Shaping a nanobody against a bacterial DUF2693 domain-containing protein

How does a binder cover nonpolar side chains while accommodating the charged groups right beside them? This site on a bacterial DUF2693 domain-containing protein poses that problem: its strands display methionine, phenylalanine and leucine near glutamate and arginine, with a helix alongside.

Target sequence: MKQKKRPASQTEAMKLRWKKRIVFEKGYTEMCAEWMAERLEALTDHLQYGHAAIAYQKQNGDFKLVKATLIYYEAEFHKKYDPTQIEGAVVYWNVDEQRWTTFQMENFMEWRPIV

Starting nanobody: EVQLLESGGGEVQPGGSLRLSCAASGFKFDDFLSSWYRQAPGKQREWVSVINSYGGTIYAESVKGRFTISRDNAKNTLYLQMSSLRAEDTAVYYCVRYELGPYTPDSPGYEYWGQGTLVTVKP

Every structure and outcome here is computed, and nothing is measured in a laboratory. Numbering runs sequentially along each chain rather than by an antibody convention, and residues belong to the binder unless marked as the target's.

1. Q: What does p.Pro108Ile, in CDR3, do to the starting design? A: It is predicted to be neutral. Pro108 has no stable partner, whereas the branched isoleucine lies against target Ala53, Leu65, Val66 and Lys67. Backbone hydrogen bonds also appear from Asp31 to target Arg112 and from Pro105 to target Lys67. The contacts do not explain why these additions bring no gain, and the starting design stays.

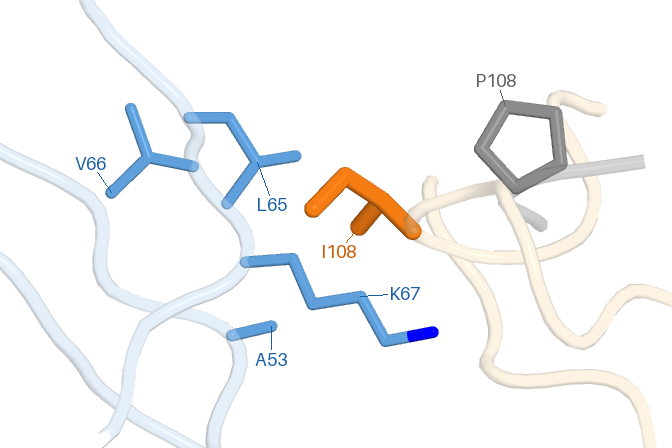
Close-up of p.Pro108Ile, with the old side chain in gray, the new one in orange, and target Ala53, Leu65, Val66 and Lys67 in blue. These views use one predicted model apiece and draw its polar contacts as dashes; the text goes by what most predictions agree on, which may be fewer bonds.

2. Q: How does the CDR2 pair p.Tyr54Glu/p.Ile58Leu fare? A: The calculation disfavors it, so it is dropped. The binder shifts, and position 54 keeps target Trp35 but leaves target Cys32. Position 58 trades target Gln57 and Phe63 for target Tyr28 while holding target Met109. A carboxylate beside a nonpolar helix patch may be costly, but neither mutation is tested alone.

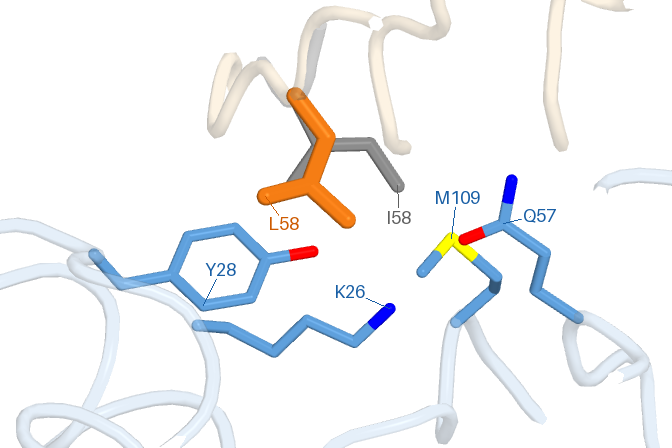
The p.Ile58Leu site with target Lys26, Tyr28, Gln57 and Met109.

3. Q: What about an acid in CDR3, p.Tyr103Asp? A: The predicted effect is neutral, and the mutation is not kept. The tyrosine rests on target Lys67, while the shorter aspartate only grazes target Val115. That aromatic contact apparently contributes little.

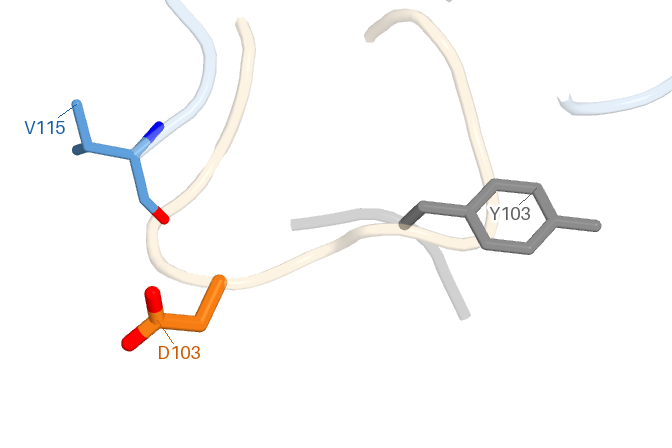
The p.Tyr103Asp site with target Val115.

4. Q: What follows from p.Asn52Gln/p.Gly56Pro in CDR2? A: This variant is predicted to be strongly deleterious. Beforehand, Asn52 sits against target Trp35 and Met109 and hydrogen-bonds to the latter's backbone, while Gly56 brushes the same methionine. The variant cannot be placed reliably. A longer amide may overshoot the hydrogen bond, or proline may distort the loop.

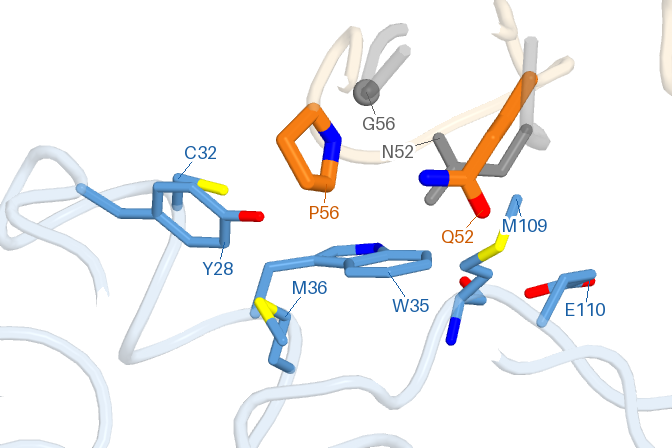
A view of p.Asn52Gln/p.Gly56Pro with target Tyr28, Trp35, Met109 and Glu110.

5. Q: Where does p.Glu99Asn/p.Ser107Asp, in CDR3, lead? A: It is favored by the calculation and becomes the best design so far. Glu99 hardly reaches target Arg112, but Asn99 makes a backbone hydrogen bond to it. Position 107 has no lasting contact in either form. As the binder moves, Leu33 gains target Met109, and Phe32 leaves target Glu110, Trp111 and Arg112. The benefit may come from this reseating, although the two mutations are not separated.

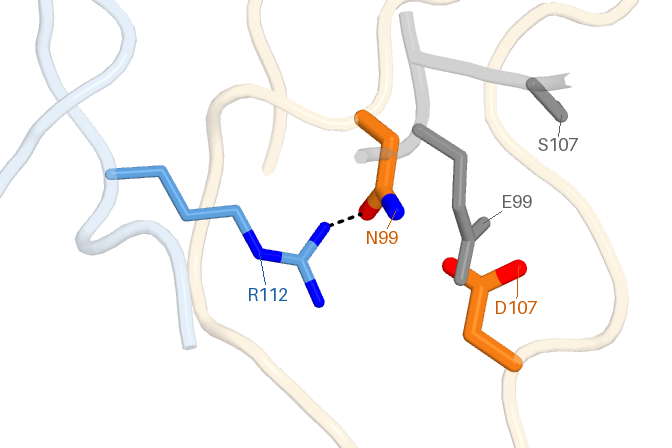
A view of p.Glu99Asn/p.Ser107Asp with target Arg112.

6. Q: How does the design respond to p.Leu33Tyr/p.Asn52Val/p.Thr57Leu/p.Tyr103Ser, spanning all three CDRs? A: It is predicted to bind much more weakly, and the set is discarded. In an altered pose, Tyr33 keeps target Phe63 but loses target Met109. Valine cannot supply the side-chain hydrogen bond that Asn52 makes to target Met109, and position 57 loses its backbone bond to target Tyr28. Position 103 stays out of contact. The missing hydrogen bonds are plausible causes, though no mutation is isolated.

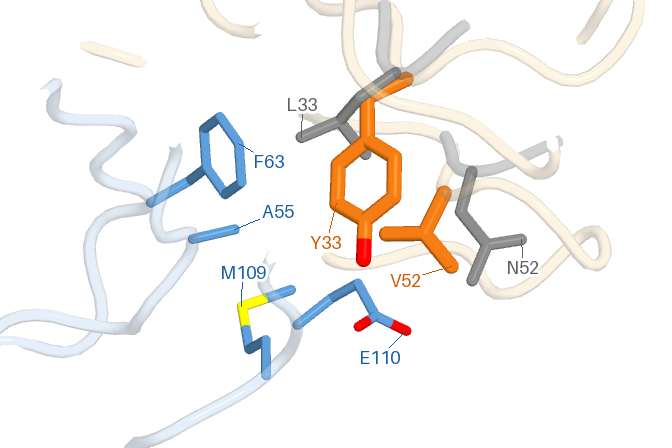
The p.Leu33Tyr/p.Asn52Val sites with target Ala55, Phe63, Met109 and Glu110.

7. Q: What happens with p.Ile58Phe/p.Thr104Ser/p.Pro105Ser/p.Gly109Asp, in CDR2 and CDR3? A: Tighter binding is predicted, and all four mutations are carried forward. Ile58 touches target Gln57, Phe63 and Met109, whereas Phe58 lies among target Lys26, Tyr28, Asn107 and Met109, a patch that may suit a broad, flat ring. Ser104 now meets target Arg112, Ser105 skims it, and position 109 remains unengaged. Framework Trp47 also gains target Met109, and Pro102 gains target Arg39. Credit belongs to the set.

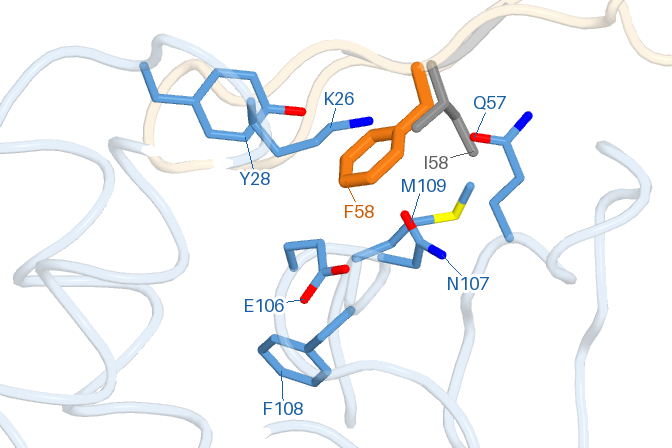
Close-up of p.Ile58Phe with target Lys26, Tyr28, Asn107 and Met109.

8. Q: And p.Phe29Val/p.Leu33Ser/p.Ser104Val/p.Asp106Thr, in CDR1 and CDR3? A: The calculation strongly disfavors it and yields no trustworthy pose. In the best design so far, Leu33 lies against target Met109 and Glu110, and Ser104 against target Arg112. Asp106 is peripheral, and Phe29 has no regular target partner. Serine at 33 may remove useful nonpolar cover, or shrinking Phe29 may unsettle CDR1 itself.

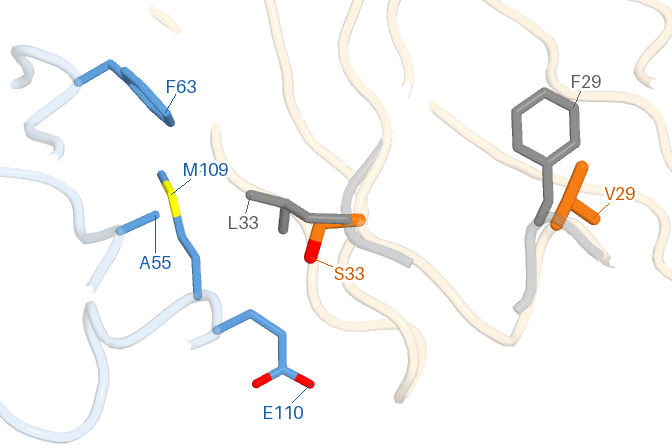
A view of p.Leu33Ser/p.Phe29Val, laid onto the earlier pose, with target Phe63, Met109 and Glu110.

9. Q: What do two tyrosines do, in p.Phe58Tyr/p.Asn99Tyr? A: They are predicted to be highly deleterious and are not retained. Of its former partners, position 58 keeps only target Met109, and position 99 loses its bond to target Arg112. The binder moves, giving up backbone bonds to target Tyr28 and Gln57, and a new salt bridge from Asp30 to target Arg112 does not compensate. Either the hydroxyl at 58 or the bulk at 99 could be responsible.

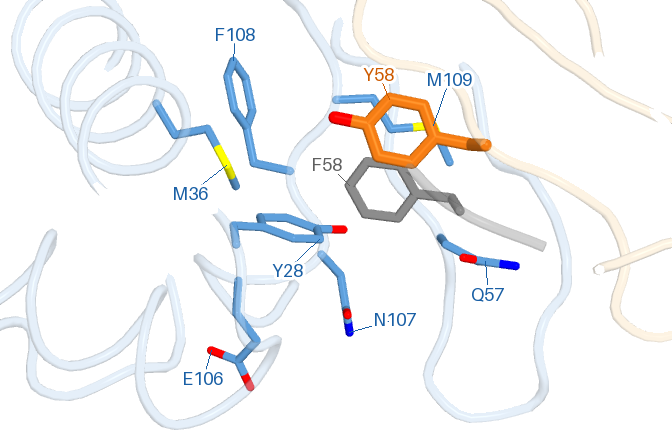
The p.Phe58Tyr site with target Tyr28, Gln57, Asn107 and Met109.

10. Q: What does one extra methylene do, in p.Asn99Gln? A: Much weaker binding is predicted, so Asn99 stays. The backbone bond to target Arg112 disappears, Phe32 returns to target Glu110 and Trp111, and Leu33 and Thr57 lose target Met109 and Tyr28 respectively. Because the amide is conserved, length seems decisive. The shorter asparagine may permit a loop shape that glutamine, glutamate and tyrosine support poorly.

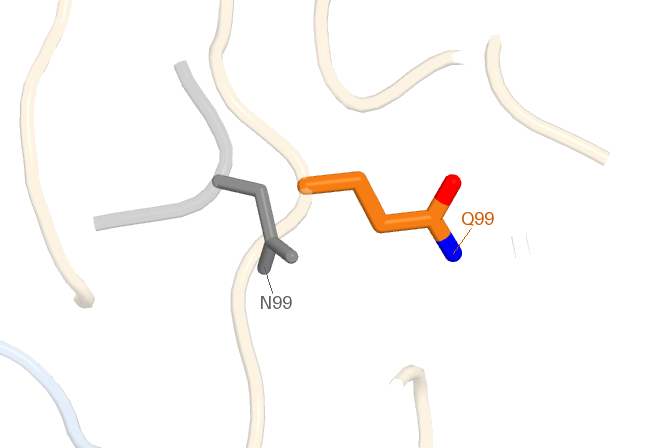
Close-up of p.Asn99Gln, with no target residue near enough to be drawn.

11. Q: How does p.Pro102Val, in CDR3, compare? A: It is heavily disfavored by the calculation and set aside. Pro102 rests against target Arg39, but valine finds no consistent partner. The pose changes, taking Leu33 off target Met109 and Phe58 off target Lys26. Since the two side chains are similar in size, proline's restraint on the backbone is probably what matters.

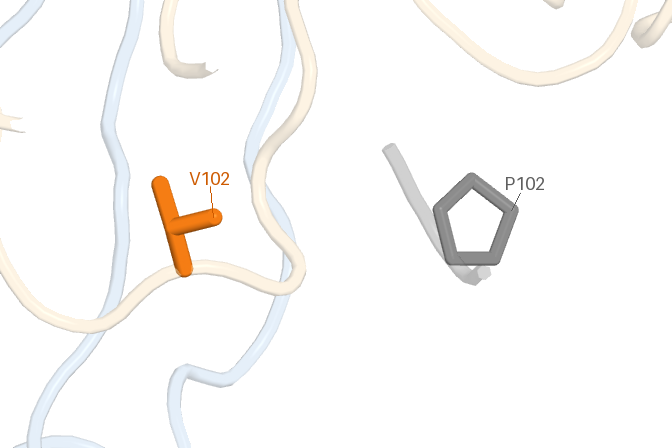
Close-up of p.Pro102Val, with no target residue within drawing range.

12. Q: What comes of p.Leu33Asp/p.Ser53Leu/p.Leu100Phe/p.Ser105Ala, across the three CDRs? A: The variant is predicted to bind far more weakly, and its placement is uncertain. In the design that is retained, Leu100 nestles among target Ala53, Leu65, Glu110, Trp111 and Arg112, Leu33 covers target Met109 and Glu110, and both serines make only glancing contact. Aspartate may repel target Glu110, and phenylalanine may crowd the space that leucine fills.

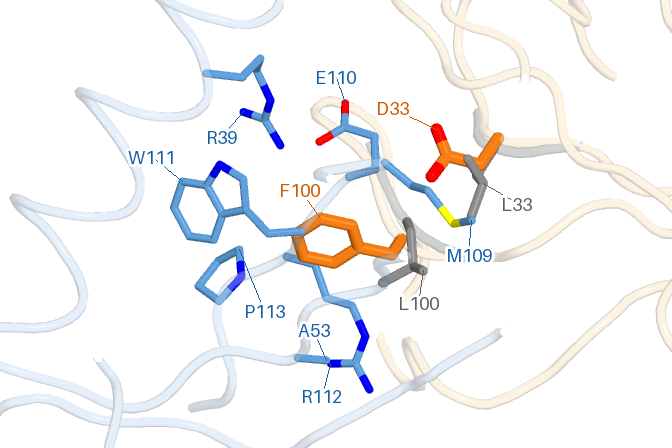
A view of p.Leu100Phe/p.Leu33Asp, laid onto the earlier pose, with target Ala53, Met109, Glu110, Trp111 and Arg112.

13. Q: What is the effect of p.Tyr54Gly in CDR2? A: It is predicted to be beneficial and joins the best design so far. The tyrosine presses against target Cys32 and Trp35, which glycine scarcely reaches. Contacts alone do not explain the gain. Perhaps the ring crowds the helix, or glycine lets the turn relax.

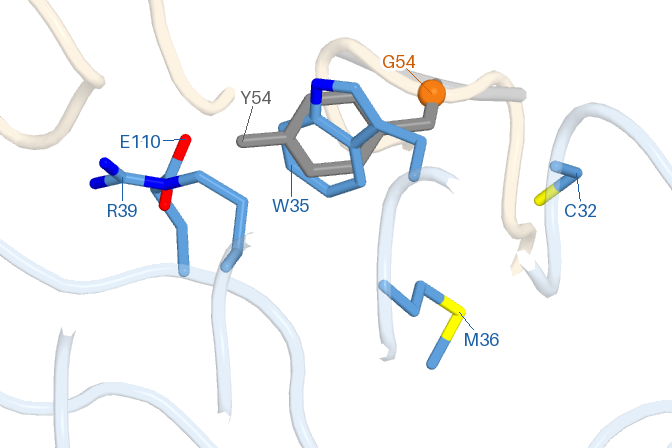
The p.Tyr54Gly site with target Cys32, Trp35, Met36 and Arg39.

14. Q: How about p.Phe32Tyr/p.Ser53Thr/p.Tyr98His/p.Ser105Pro, touching every CDR? A: The calculation is indifferent, and none is adopted. Like serine, Thr53 meets target Trp35, and it adds a hydrogen bond to target Glu110. His98 preserves the tyrosine's contact with target Phe63, while Tyr32 and Pro105 have no firm partners. The new bond may merely replace one to water, or opposing effects may cancel.

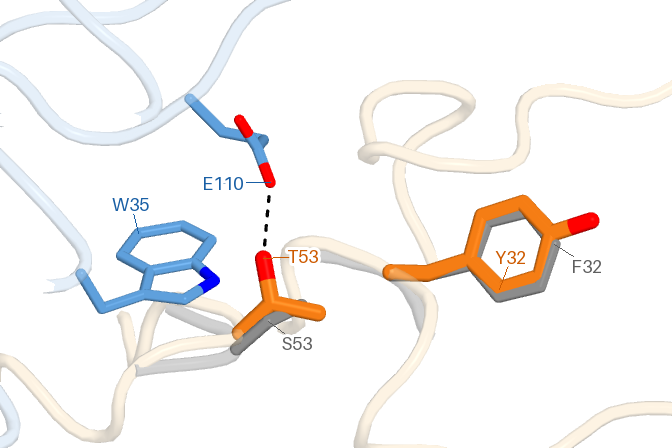
The p.Ser53Thr/p.Phe32Tyr sites with target Trp35 and Glu110.

15. Q: What results from p.Val50Met/p.Gly55Leu/p.Thr57Phe/p.Leu100Met, in CDR2 and CDR3? A: A strongly deleterious effect is predicted, so the set is dropped. All four positions keep their partners, with Phe57 adding packing against target Tyr28 and Met100 reaching target Ile54. However, Phe58 loses target Tyr28, and Gly101 loses its backbone-to-backbone bond with target Trp111. The new side chains may gain contact at the expense of more valuable interactions next door.

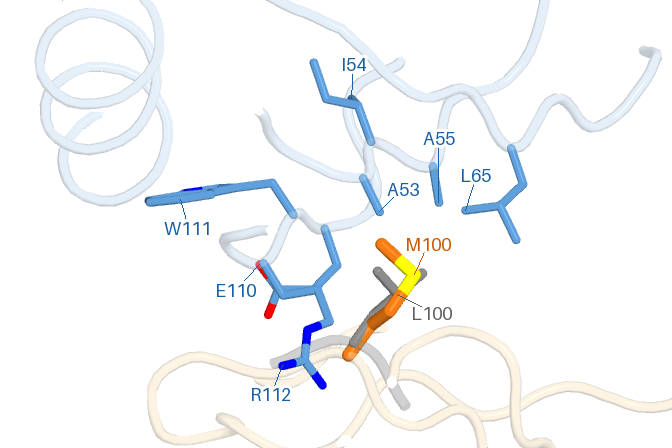
Close-up of p.Leu100Met with target Ala53, Ile54, Leu65, Trp111 and Arg112.

16. Q: What does p.Tyr98Arg do at the base of CDR3? A: It is strongly disfavored by the calculation and is not kept. Tyr98 lies against target Phe63, while the arginine variant has no dependable pose. Histidine is tolerated here alongside other mutations, which suggests that this nonpolar spot suits a ring better than a long, charged chain.

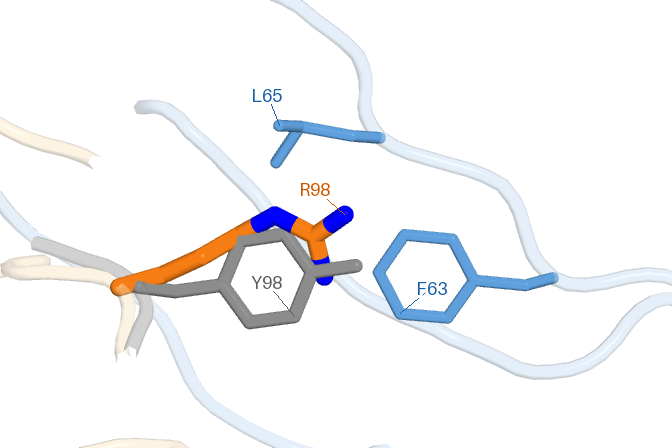
A view of p.Tyr98Arg, laid onto the earlier pose, with target Phe63 and Leu65.

The best design overall is variant 13, carrying p.Tyr54Gly/p.Ile58Phe/p.Glu99Asn/p.Thr104Ser/p.Pro105Ser/p.Ser107Asp/p.Gly109Asp. The calculation strongly favors it over the start and models its interface with confidence.

Final sequence: EVQLLESGGGEVQPGGSLRLSCAASGFKFDDFLSSWYRQAPGKQREWVSVINSGGGTFYAESVKGRFTISRDNAKNTLYLQMSSLRAEDTAVYYCVRYNLGPYSSDDPDYEYWGQGTLVTVKP

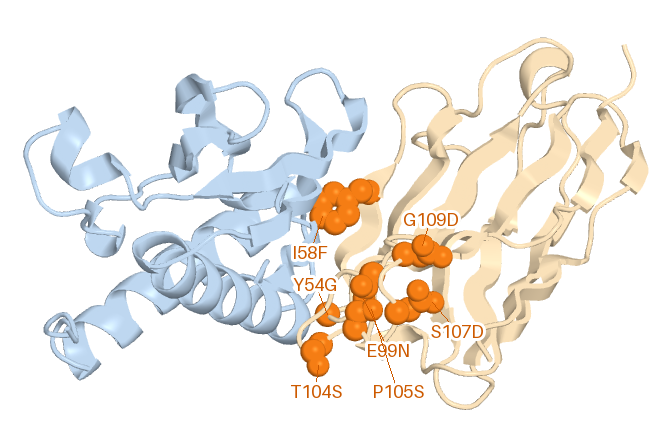
The whole final complex, with the target in pale blue, the binder in pale orange, and side chains that differ from the start as orange spheres.

What, then, does this target want? The predictions favor nonpolar and aromatic cover over target Phe63 and Met109, shared among Leu33, Trp47, Val50 and Tyr98. They also favor designs with phenylalanine at 58 beside target Tyr28, and leucine at 100 between target Leu65 and Trp111. Hydrogen bonds surround this core, running from the Asn52 side chain to the backbone of target Met109, and from the backbones of Thr57, Tyr59 and Gly101 to target Tyr28, Gln57 and Trp111 respectively.

Single mutations give the clearest predicted preferences: glycine over tyrosine at 54, tyrosine over arginine at 98, asparagine over glutamine at 99, and proline over valine at 102. Combined mutations argue, less certainly, against replacing Leu33 or Asn52 and against adding bulk at 50, 55, 57 and 100 together. Extra contact alone earns little in these predictions, which favor side chains that appear to let the loops sit in place with their backbone hydrogen bonds intact.